Design review of a minibinder against a Xanthomonas virulence factor

Target sequence: MGRYNPVMHRLAEQAAKESSTQSLPKDASRMYAIAFDLDQKKLQASYHVASYQNAYSDIEKVLRAKGFNRQQGSVYFGGPNVTAVTCVLAAQALSAAYPWFKASVTDIRMLRIEEDNDLSSAL

Starting binder sequence: QASEEEIEEEVEELVEAIEEVVEKVPPEERPNVFAKYAEKVVKEHFKRASLEELEKFVVQFIDRLTELSGDPRLRDRLEEKIAQALLKIYQSQ

Backbone model:
């Protein structure tokens, strides 16, 4: 790509024309999490090794490489550098790397967590 | 696959393009222009990039647009806008 690109300038001009006045969102420190659910029958049918427990380890390795940590089960909390874009691309990376993940997922969500309160003191 | 240097050059070209345009935009409207620009740019770049290239590009692009705006709060808006744009792209496939 050259230094000057008429396409890039046209995109910039279009953005200026198409934008509307909006206030900026509040500046907020946020944590993102990914939560997913796998169908055990579909996972067992599509995961090619004897123990599908290795599937959860494979998922954990990918998500940890992208800045997530396993909180509980299939819930992963993102560290300070994880953003909404990180979450979307992490899901796409899992889907691209593991056909068995795509085949077995019944639900997968990105969660924006405003507060994370430890309830152990209420026990 | 694009090298790190090629990504940096593309980001700089995109930043230079919007810098020229945004100077003509009233200051109160500039954040909306940046957010819309980010959406359009990601949709165009997605067509030509591998997943790894897209991730590296998006990080640098958001960093440079936020820096250009002079408002660090723009970062979160750009991240959210780009994430939603990617979701719409993947949904349409």

The site on this Xanthomonas virulence factor had two main patches. Binder helices 1 and 2 lay against the target's N-terminal helix, around Met8, Leu11, Ala12 and Ala15. Binder helices 3 and 4 covered another target helix, bearing Val85, Val88 and Leu89. Target Glu18, Arg30, Lys66 and Arg112 supplied salt bridges.

All structures and outcomes here were computed predictions, with nothing measured at the bench. Each round was compared with the template, meaning the best design up to that point.

1. The short version for Tyr37Phe: likely no change in predicted binding. On binder helix 2, the ring stayed against target Leu11 and Ala12 but left Ala15, while binder Glu9 and Glu13 gained salt bridges to target Arg3. The hydroxyl appeared dispensable, and the starting design remained the template.

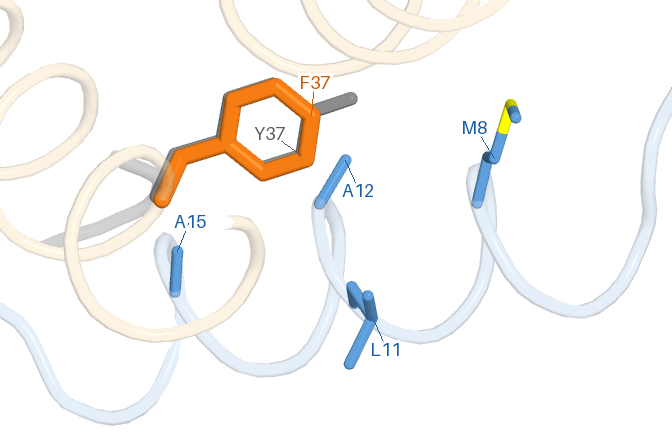
Tyr37Phe, with the old side chain in gray, the new one in orange, and target Met8, Leu11, Ala12 and Ala15 in blue. Dashes in these pictures mark polar contacts in a single prediction; a bond that most other predictions lack is treated as absent in the text.

2. For the binder in complex with the target, Glu79Ala was predicted to enhance affinity. This helix 4 position rested on target Thr83 before and after. Elsewhere, binder Arg75 gained a hydrogen bond to the backbone of target Pro80, and binder Val33 and Asp76 reached target Ser19 and Ala28, respectively. Removing a carboxylate beside a largely nonpolar patch plausibly lowered the cost of shedding water. This variant became the template.

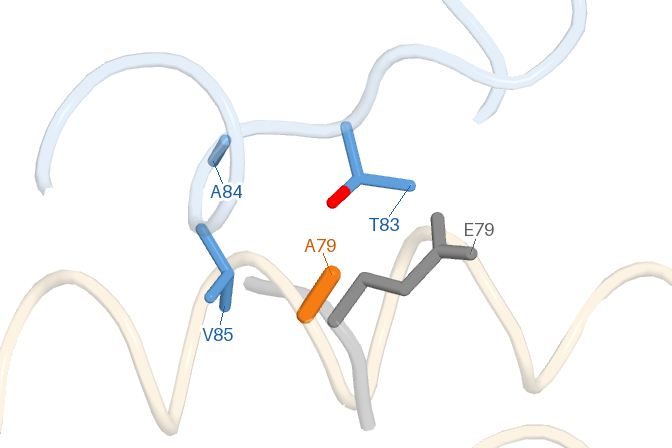
Glu79Ala beside target Thr83, Ala84 and Val85.

3. The Tyr37Phe + Arg73Leu mutant looked like a wash in the prediction. Binder Phe37 again gave up target Ala15. On helix 4, Leu73 found target Ala28, where the arginine had held no lasting contact. However, binder Asp76 and Arg77 left that alanine, and binder Glu80 stopped packing against target Arg112. The gain and losses may have cancelled, and neither mutation was kept.

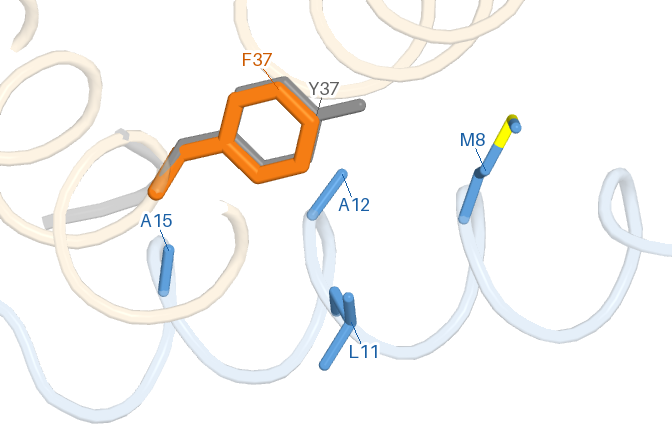
Tyr37Phe with target Met8, Leu11, Ala12 and Ala15.

4. For binding to the target, Glu9Gln + Leu87Phe was predicted to be harmful. Position 9 on binder helix 1 only grazed target Arg3 in either form. On helix 4, Leu87 had sat against target Val88, whereas phenylalanine found no stable partner, and other packing against target Ala28 and Arg112 also fell away. A poor fit for the larger ring seemed the likelier cause, though it was not tested alone. The template stood.

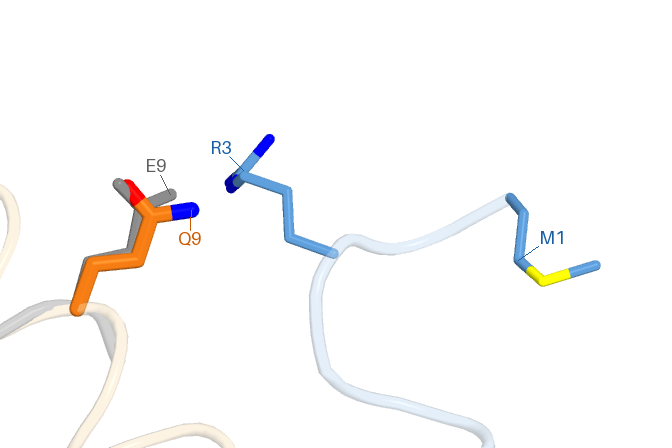
Glu9Gln near target Met1 and Arg3.

5. Variant Glu44Met + Glu55Leu was modelled as affinity-lowering. Met44 on binder helix 2 reached target Met8 and Leu11, where glutamate had only brushed Leu11. Leu55 on helix 3 stayed against target Leu89 but could not keep the salt bridge to target Lys66, and binder Arg75 lost its bond to target Pro80. Those polar losses may have outweighed the added nonpolar contact. The pair was dropped.

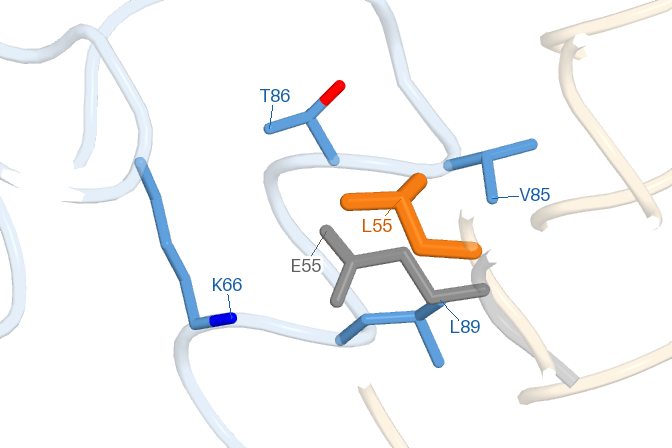
Glu55Leu among target Lys66, Val85, Thr86 and Leu89.

6. With Ile82Phe swapped in, the binder ended up weaker in the prediction. Both side chains met target Val85 from helix 4, and binder Glu13 even gained a hydrogen bond to target Asn5, so the contacts did not explain the decline. A rigid ring may have fitted this space less well than a branched aliphatic chain. Isoleucine stayed.

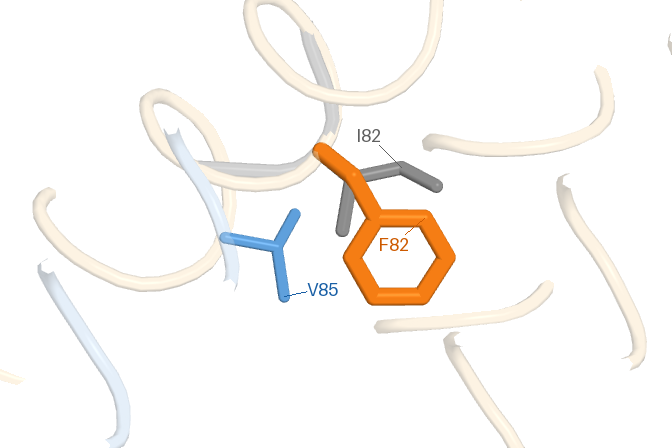
Ile82Phe next to target Val85.

7. The short version for Glu10Leu + Ile18Met: predicted binding likely unchanged. On binder helix 1, Leu10 made lighter contact with target Met8 than glutamate had, while Met18 took over isoleucine's place against target Ala12. Some packing against target Ala15, Leu24 and Arg112 disappeared without evident cost. Both positions seemed tolerant, and the template was retained.

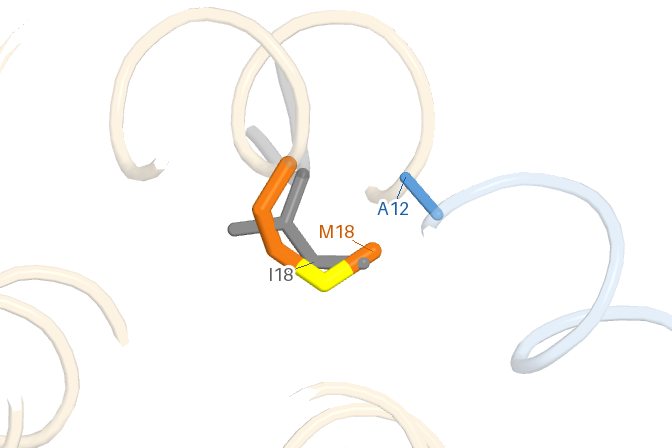
Ile18Met facing target Ala12.

8. In the modelled complex, Val33Thr + Glu39His + Tyr90His reduced affinity sharply. Val33 on binder helix 2 had nestled against target Ala15, Ala16 and Ser19, and threonine held none of them. His90 on helix 4 lost tyrosine's contact with target Val88 and only skimmed Gln92. Binder position 39 had no lasting partner either way, while helix 1 lost packing against target Met8 and Ala12. Making both patches more polar probably hurt, but no single mutation could be blamed. All were discarded.

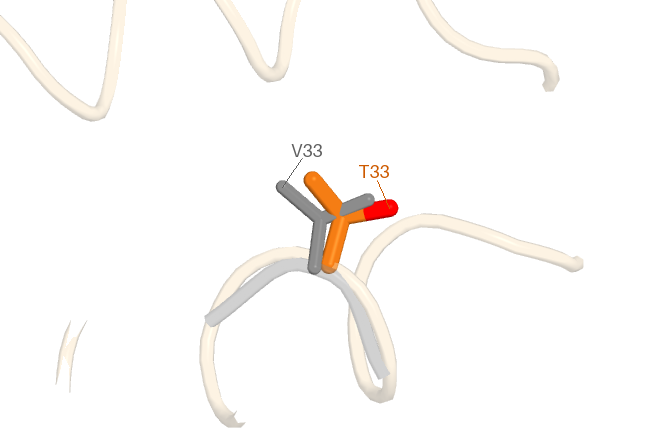
Val33Thr, with the old binder laid onto the new pose and no target residue near enough to draw.

9. The Leu51Phe + Leu54Ile + Tyr90Leu mutant looked like a step backward in computed binding. On binder helix 3, Phe51 kept target Gln92 and traded Ala93 for Leu89, while Ile54 lost a faint contact with that target leucine. Binder Leu90 scarcely reached target Val88 and Gln92, both of which tyrosine had covered. The shorter side chain offered one explanation, confounded by the helix 3 changes. The template was unchanged.

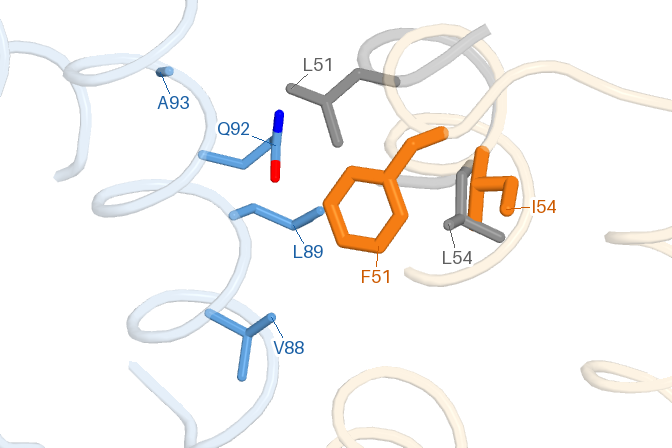
Leu51Phe + Leu54Ile with target Val88, Leu89, Gln92 and Ala93.

10. For predicted binding, Asn32Tyr + Val33Asn + Ala79Ile was harmful. The new tyrosine on binder helix 2 spread over target Ser19, Gln22, Ser23 and Leu24 but gave up a hydrogen bond to the Leu24 backbone. Binder Asn33 bonded to the backbone of target Ala16 while losing Ala15 and Ser19. Binder Ile79 still met target Thr83, yet helix 4 lost bonds to the target backbone at Pro25 and Pro80. Polarity at binder position 33 was again a suspect, and the set was rejected.

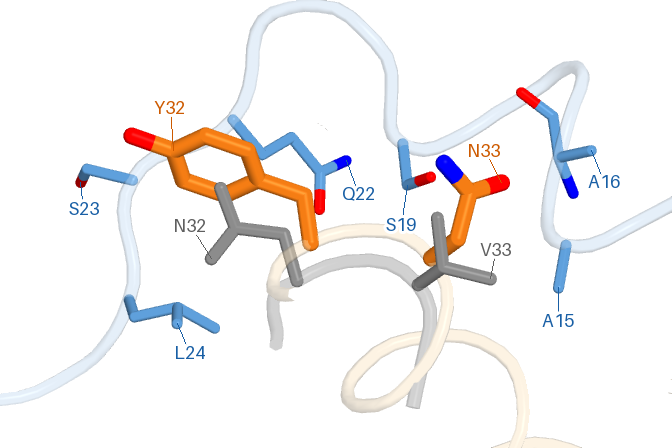
Asn32Tyr + Val33Asn alongside target Ala15, Ala16, Ser19, Gln22, Ser23 and Leu24.

11. Variant Tyr37Phe, now alone on the Ala79 template, was computed to be affinity-preserving. This time the ring kept all of tyrosine's partners, target Leu11, Ala12 and Ala15, and binder Glu16 picked up target Gly2. Nonpolar packing seemed to be what this position supplied. Tyrosine remained.

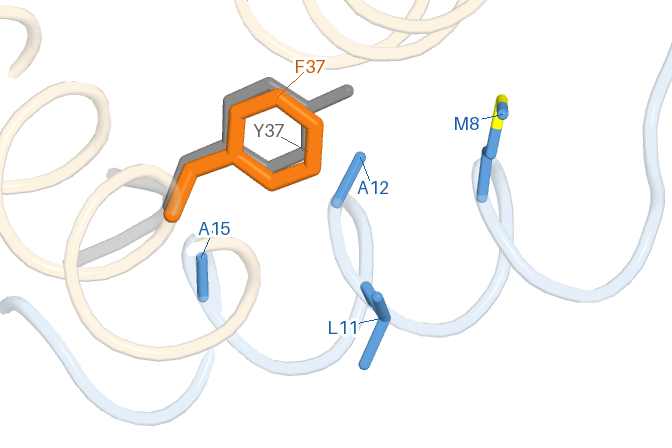
Tyr37Phe against target Met8, Leu11, Ala12 and Ala15.

12. Swapping in Glu13Ala + Lys36Gln + Leu86Gln gave a weaker predicted binder. Binder Ala13 still touched target Arg3 and Met8. Gln36 on helix 2 kept target Ala15 but left Glu18 for Ser19 and a hydrogen bond with Gln22. Gln86 on helix 4 settled against target Val88, where leucine had lightly bordered Val85, Val88 and Leu89. Losing a positive charge near target Glu18, or placing an amide by a hydrophobic patch, could each have been costly. None was carried forward.

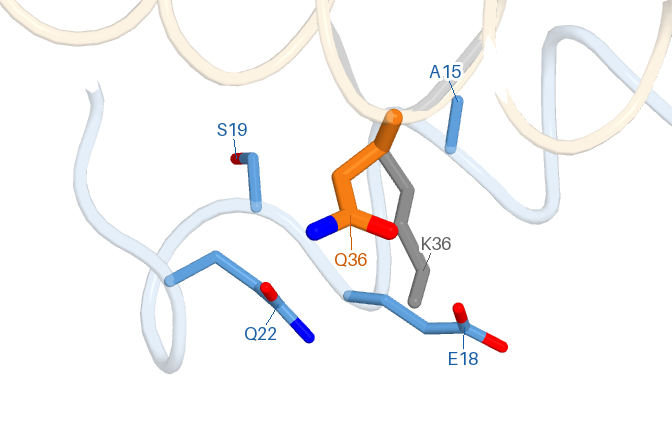
Lys36Gln with target Ala15, Glu18, Ser19 and Gln22.

13. The short version for Glu13Gln + Arg73Leu + Leu78Phe: likely better binding, as modelled. Gln13 on binder helix 1 kept target Met8 and let go of Arg3. Helix 4 positions 73 and 78 had no persistent target contact before or after. Binder Asp76 and Arg77 left target Ala28, and Arg77 came close to the like charge of target Arg112. These contacts did not account for the gain, which may have arisen within the binder itself. All three mutations entered the template.

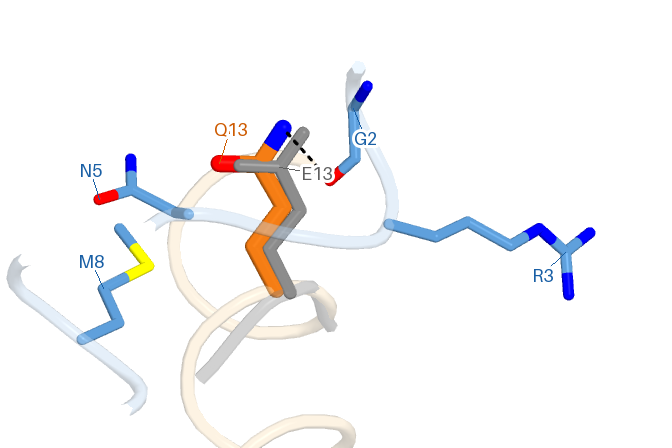
Glu13Gln near target Gly2, Arg3, Asn5 and Met8.

14. For the binder in complex with the target, Glu16Asp + Glu80Val + Leu87Phe brought a large drop in predicted affinity. Glu80 on binder helix 4 had made a hydrogen bond to target Tyr32 and a salt bridge to target Arg112. Valine could make neither, and binder Asp76 took over both while sitting near the like charge of target Asp27. Binder Phe87 had only a glancing contact with target Val88, and Asp16 on helix 1 bonded to the backbone of target Gly2. The helix 4 mutations were the likelier culprits, and the template stood.

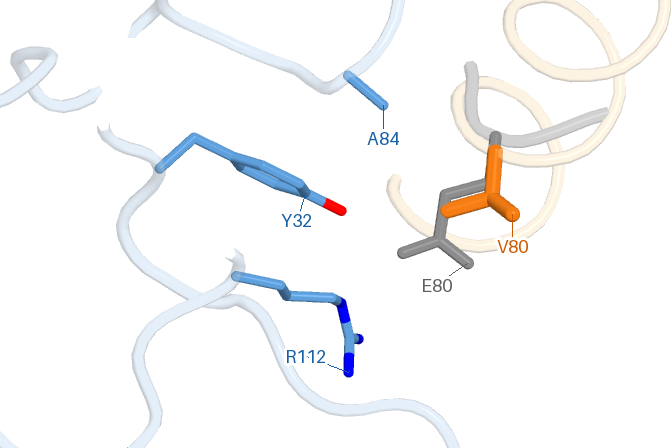
Glu80Val beside target Tyr32, Ala84 and Arg112.

15. The Lys40Leu + Arg77Ala mutant looked like an improvement in predicted binding. Leu40 on binder helix 2 stayed against target Gln14 and Ala15, giving up the salt bridge to Glu18. On helix 4, Arg77 had lain against target Pro25 and Asp27, close to Arg112. Alanine only brushed target Leu24 and Pro25, and binder Leu74 gained contact with Leu24. Relief of repulsion between the arginines was a plausible reason, although neither mutation was isolated. Both joined the template.

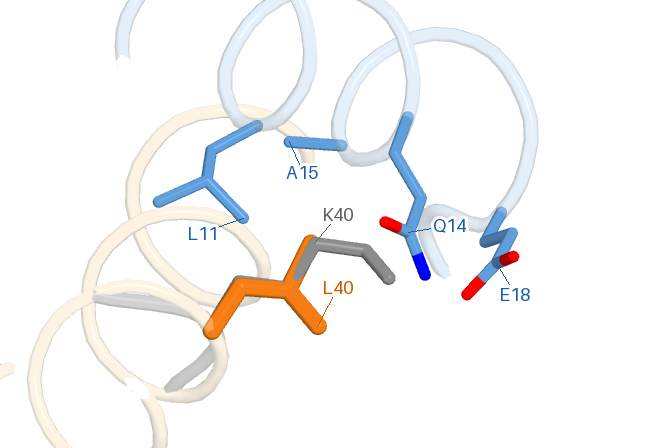
Lys40Leu with target Leu11, Gln14, Ala15 and Glu18.

16. For binding to the target, Tyr37Phe on the updated template was predicted to be inconsequential. Either ring covered target Leu11, Ala12 and Ala15, again suggesting that the hydroxyl added little. The mutation was not adopted.

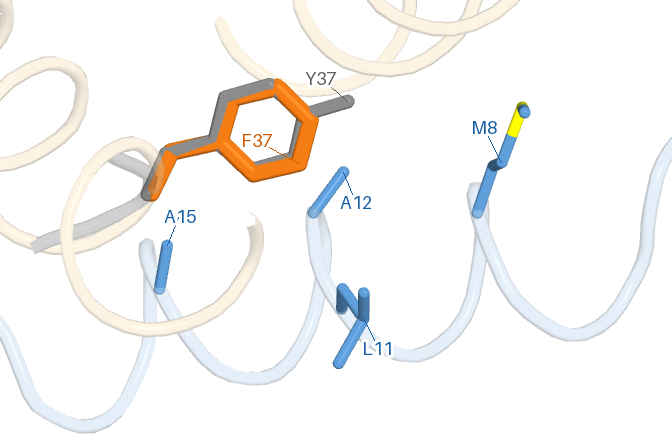
Tyr37Phe alongside target Met8, Leu11, Ala12 and Ala15.

17. Variant Tyr37Leu + Ala79Leu was modelled as affinity-preserving. Binder Leu37 held the same partners as tyrosine, and binder Leu79 added target Val85 to Thr83. Helix 3 gained contacts with target Thr86 and Leu89, while helix 1 lost some with target Met8 and Ala12. Unless opposing effects cancelled, position 37 did not need a ring, and the earlier gain at 79 owed more to lost charge than to small size. The template was kept.

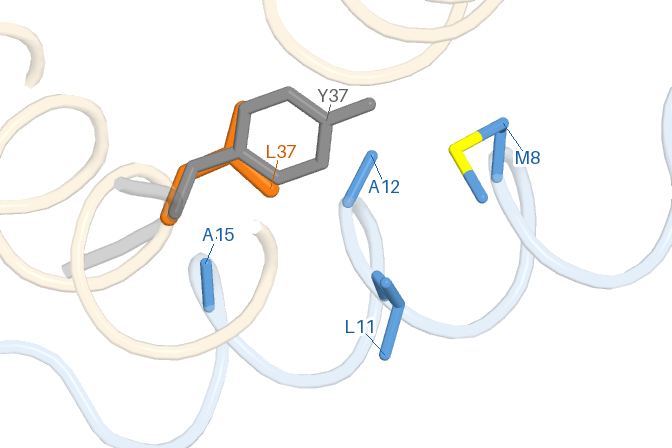
Tyr37Leu against target Met8, Leu11, Ala12 and Ala15.

18. With Leu14Glu swapped in, the design was expected to bind much like the template. Glutamate on binder helix 1 still lay against target Met8, perhaps using its methylene groups while the charge stayed in water. Binder Ala77 and Leu86 packed against target Leu24 and Leu89, respectively. Leucine was retained at position 14.

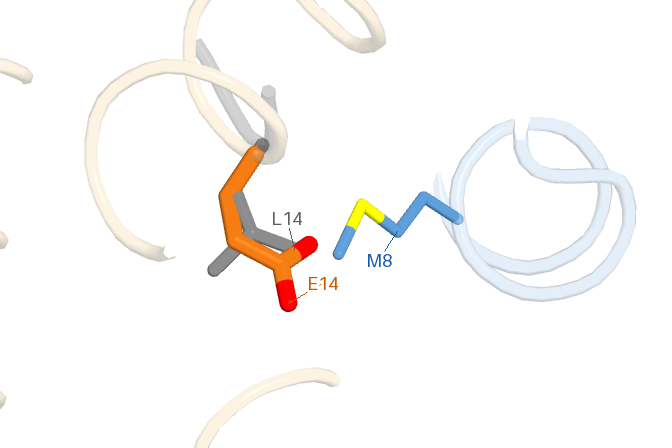
Leu14Glu next to target Met8.

The best design came from round 15 and carried Glu13Gln + Lys40Leu + Arg73Leu + Arg77Ala + Leu78Phe + Glu79Ala. It was predicted to bind far better than the start, with a confidently modelled interface.

Final binder sequence: QASEEEIEEEVEQLVEAIEEVVEKVPPEERPNVFAKYAELVVKEHFKRASLEELEKFVVQFIDRLTELSGDPLLRDAFAEKIAQALLKIYQSQ

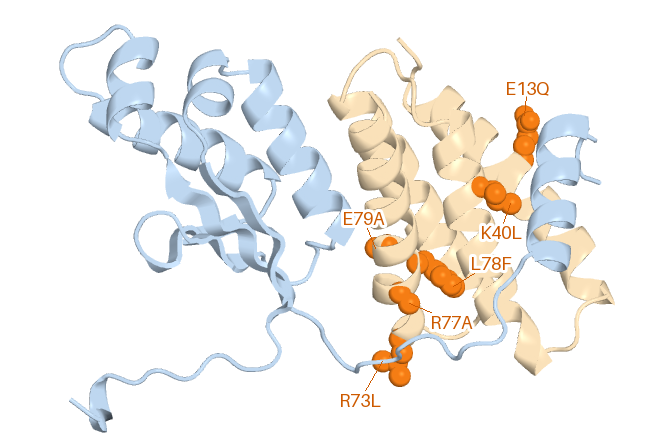
The whole final complex, with the target in pale blue, the binder in pale orange and side chains that differ from the start as orange spheres.

The predictions favored nonpolar coverage of both target helices. Against the N-terminal helix, that meant valine at binder position 33 and a sizeable hydrophobic side chain at 37, where tyrosine, phenylalanine and leucine all served. Binder positions 10, 14 and 18 tolerated the replacements tried. Against the target surface from Val85 to Ala93, the preferred binder residues were Leu51, Ile82, Leu87 and Tyr90, with uncharged alanine or leucine at 79 beside target Thr83.

Around those patches, the favored design paired binder Lys36 with target Glu18, binder Glu55 with target Lys66, and binder Glu80 with target Tyr32 and a target arginine, finally Arg30. It also had a small neutral residue at binder position 77, while binder Leu73 and Leu74 lay along the target loop from Leu24 to Ala28.

The predictions argued against phenylalanine at binder positions 82 and 87, polar residues at 33, smaller residues at 90, and nonpolar replacements at 55 and 80. Of the gains and losses, only those of Glu79Ala and Ile82Phe came from single mutations, so the rest remained inferences from combined changes.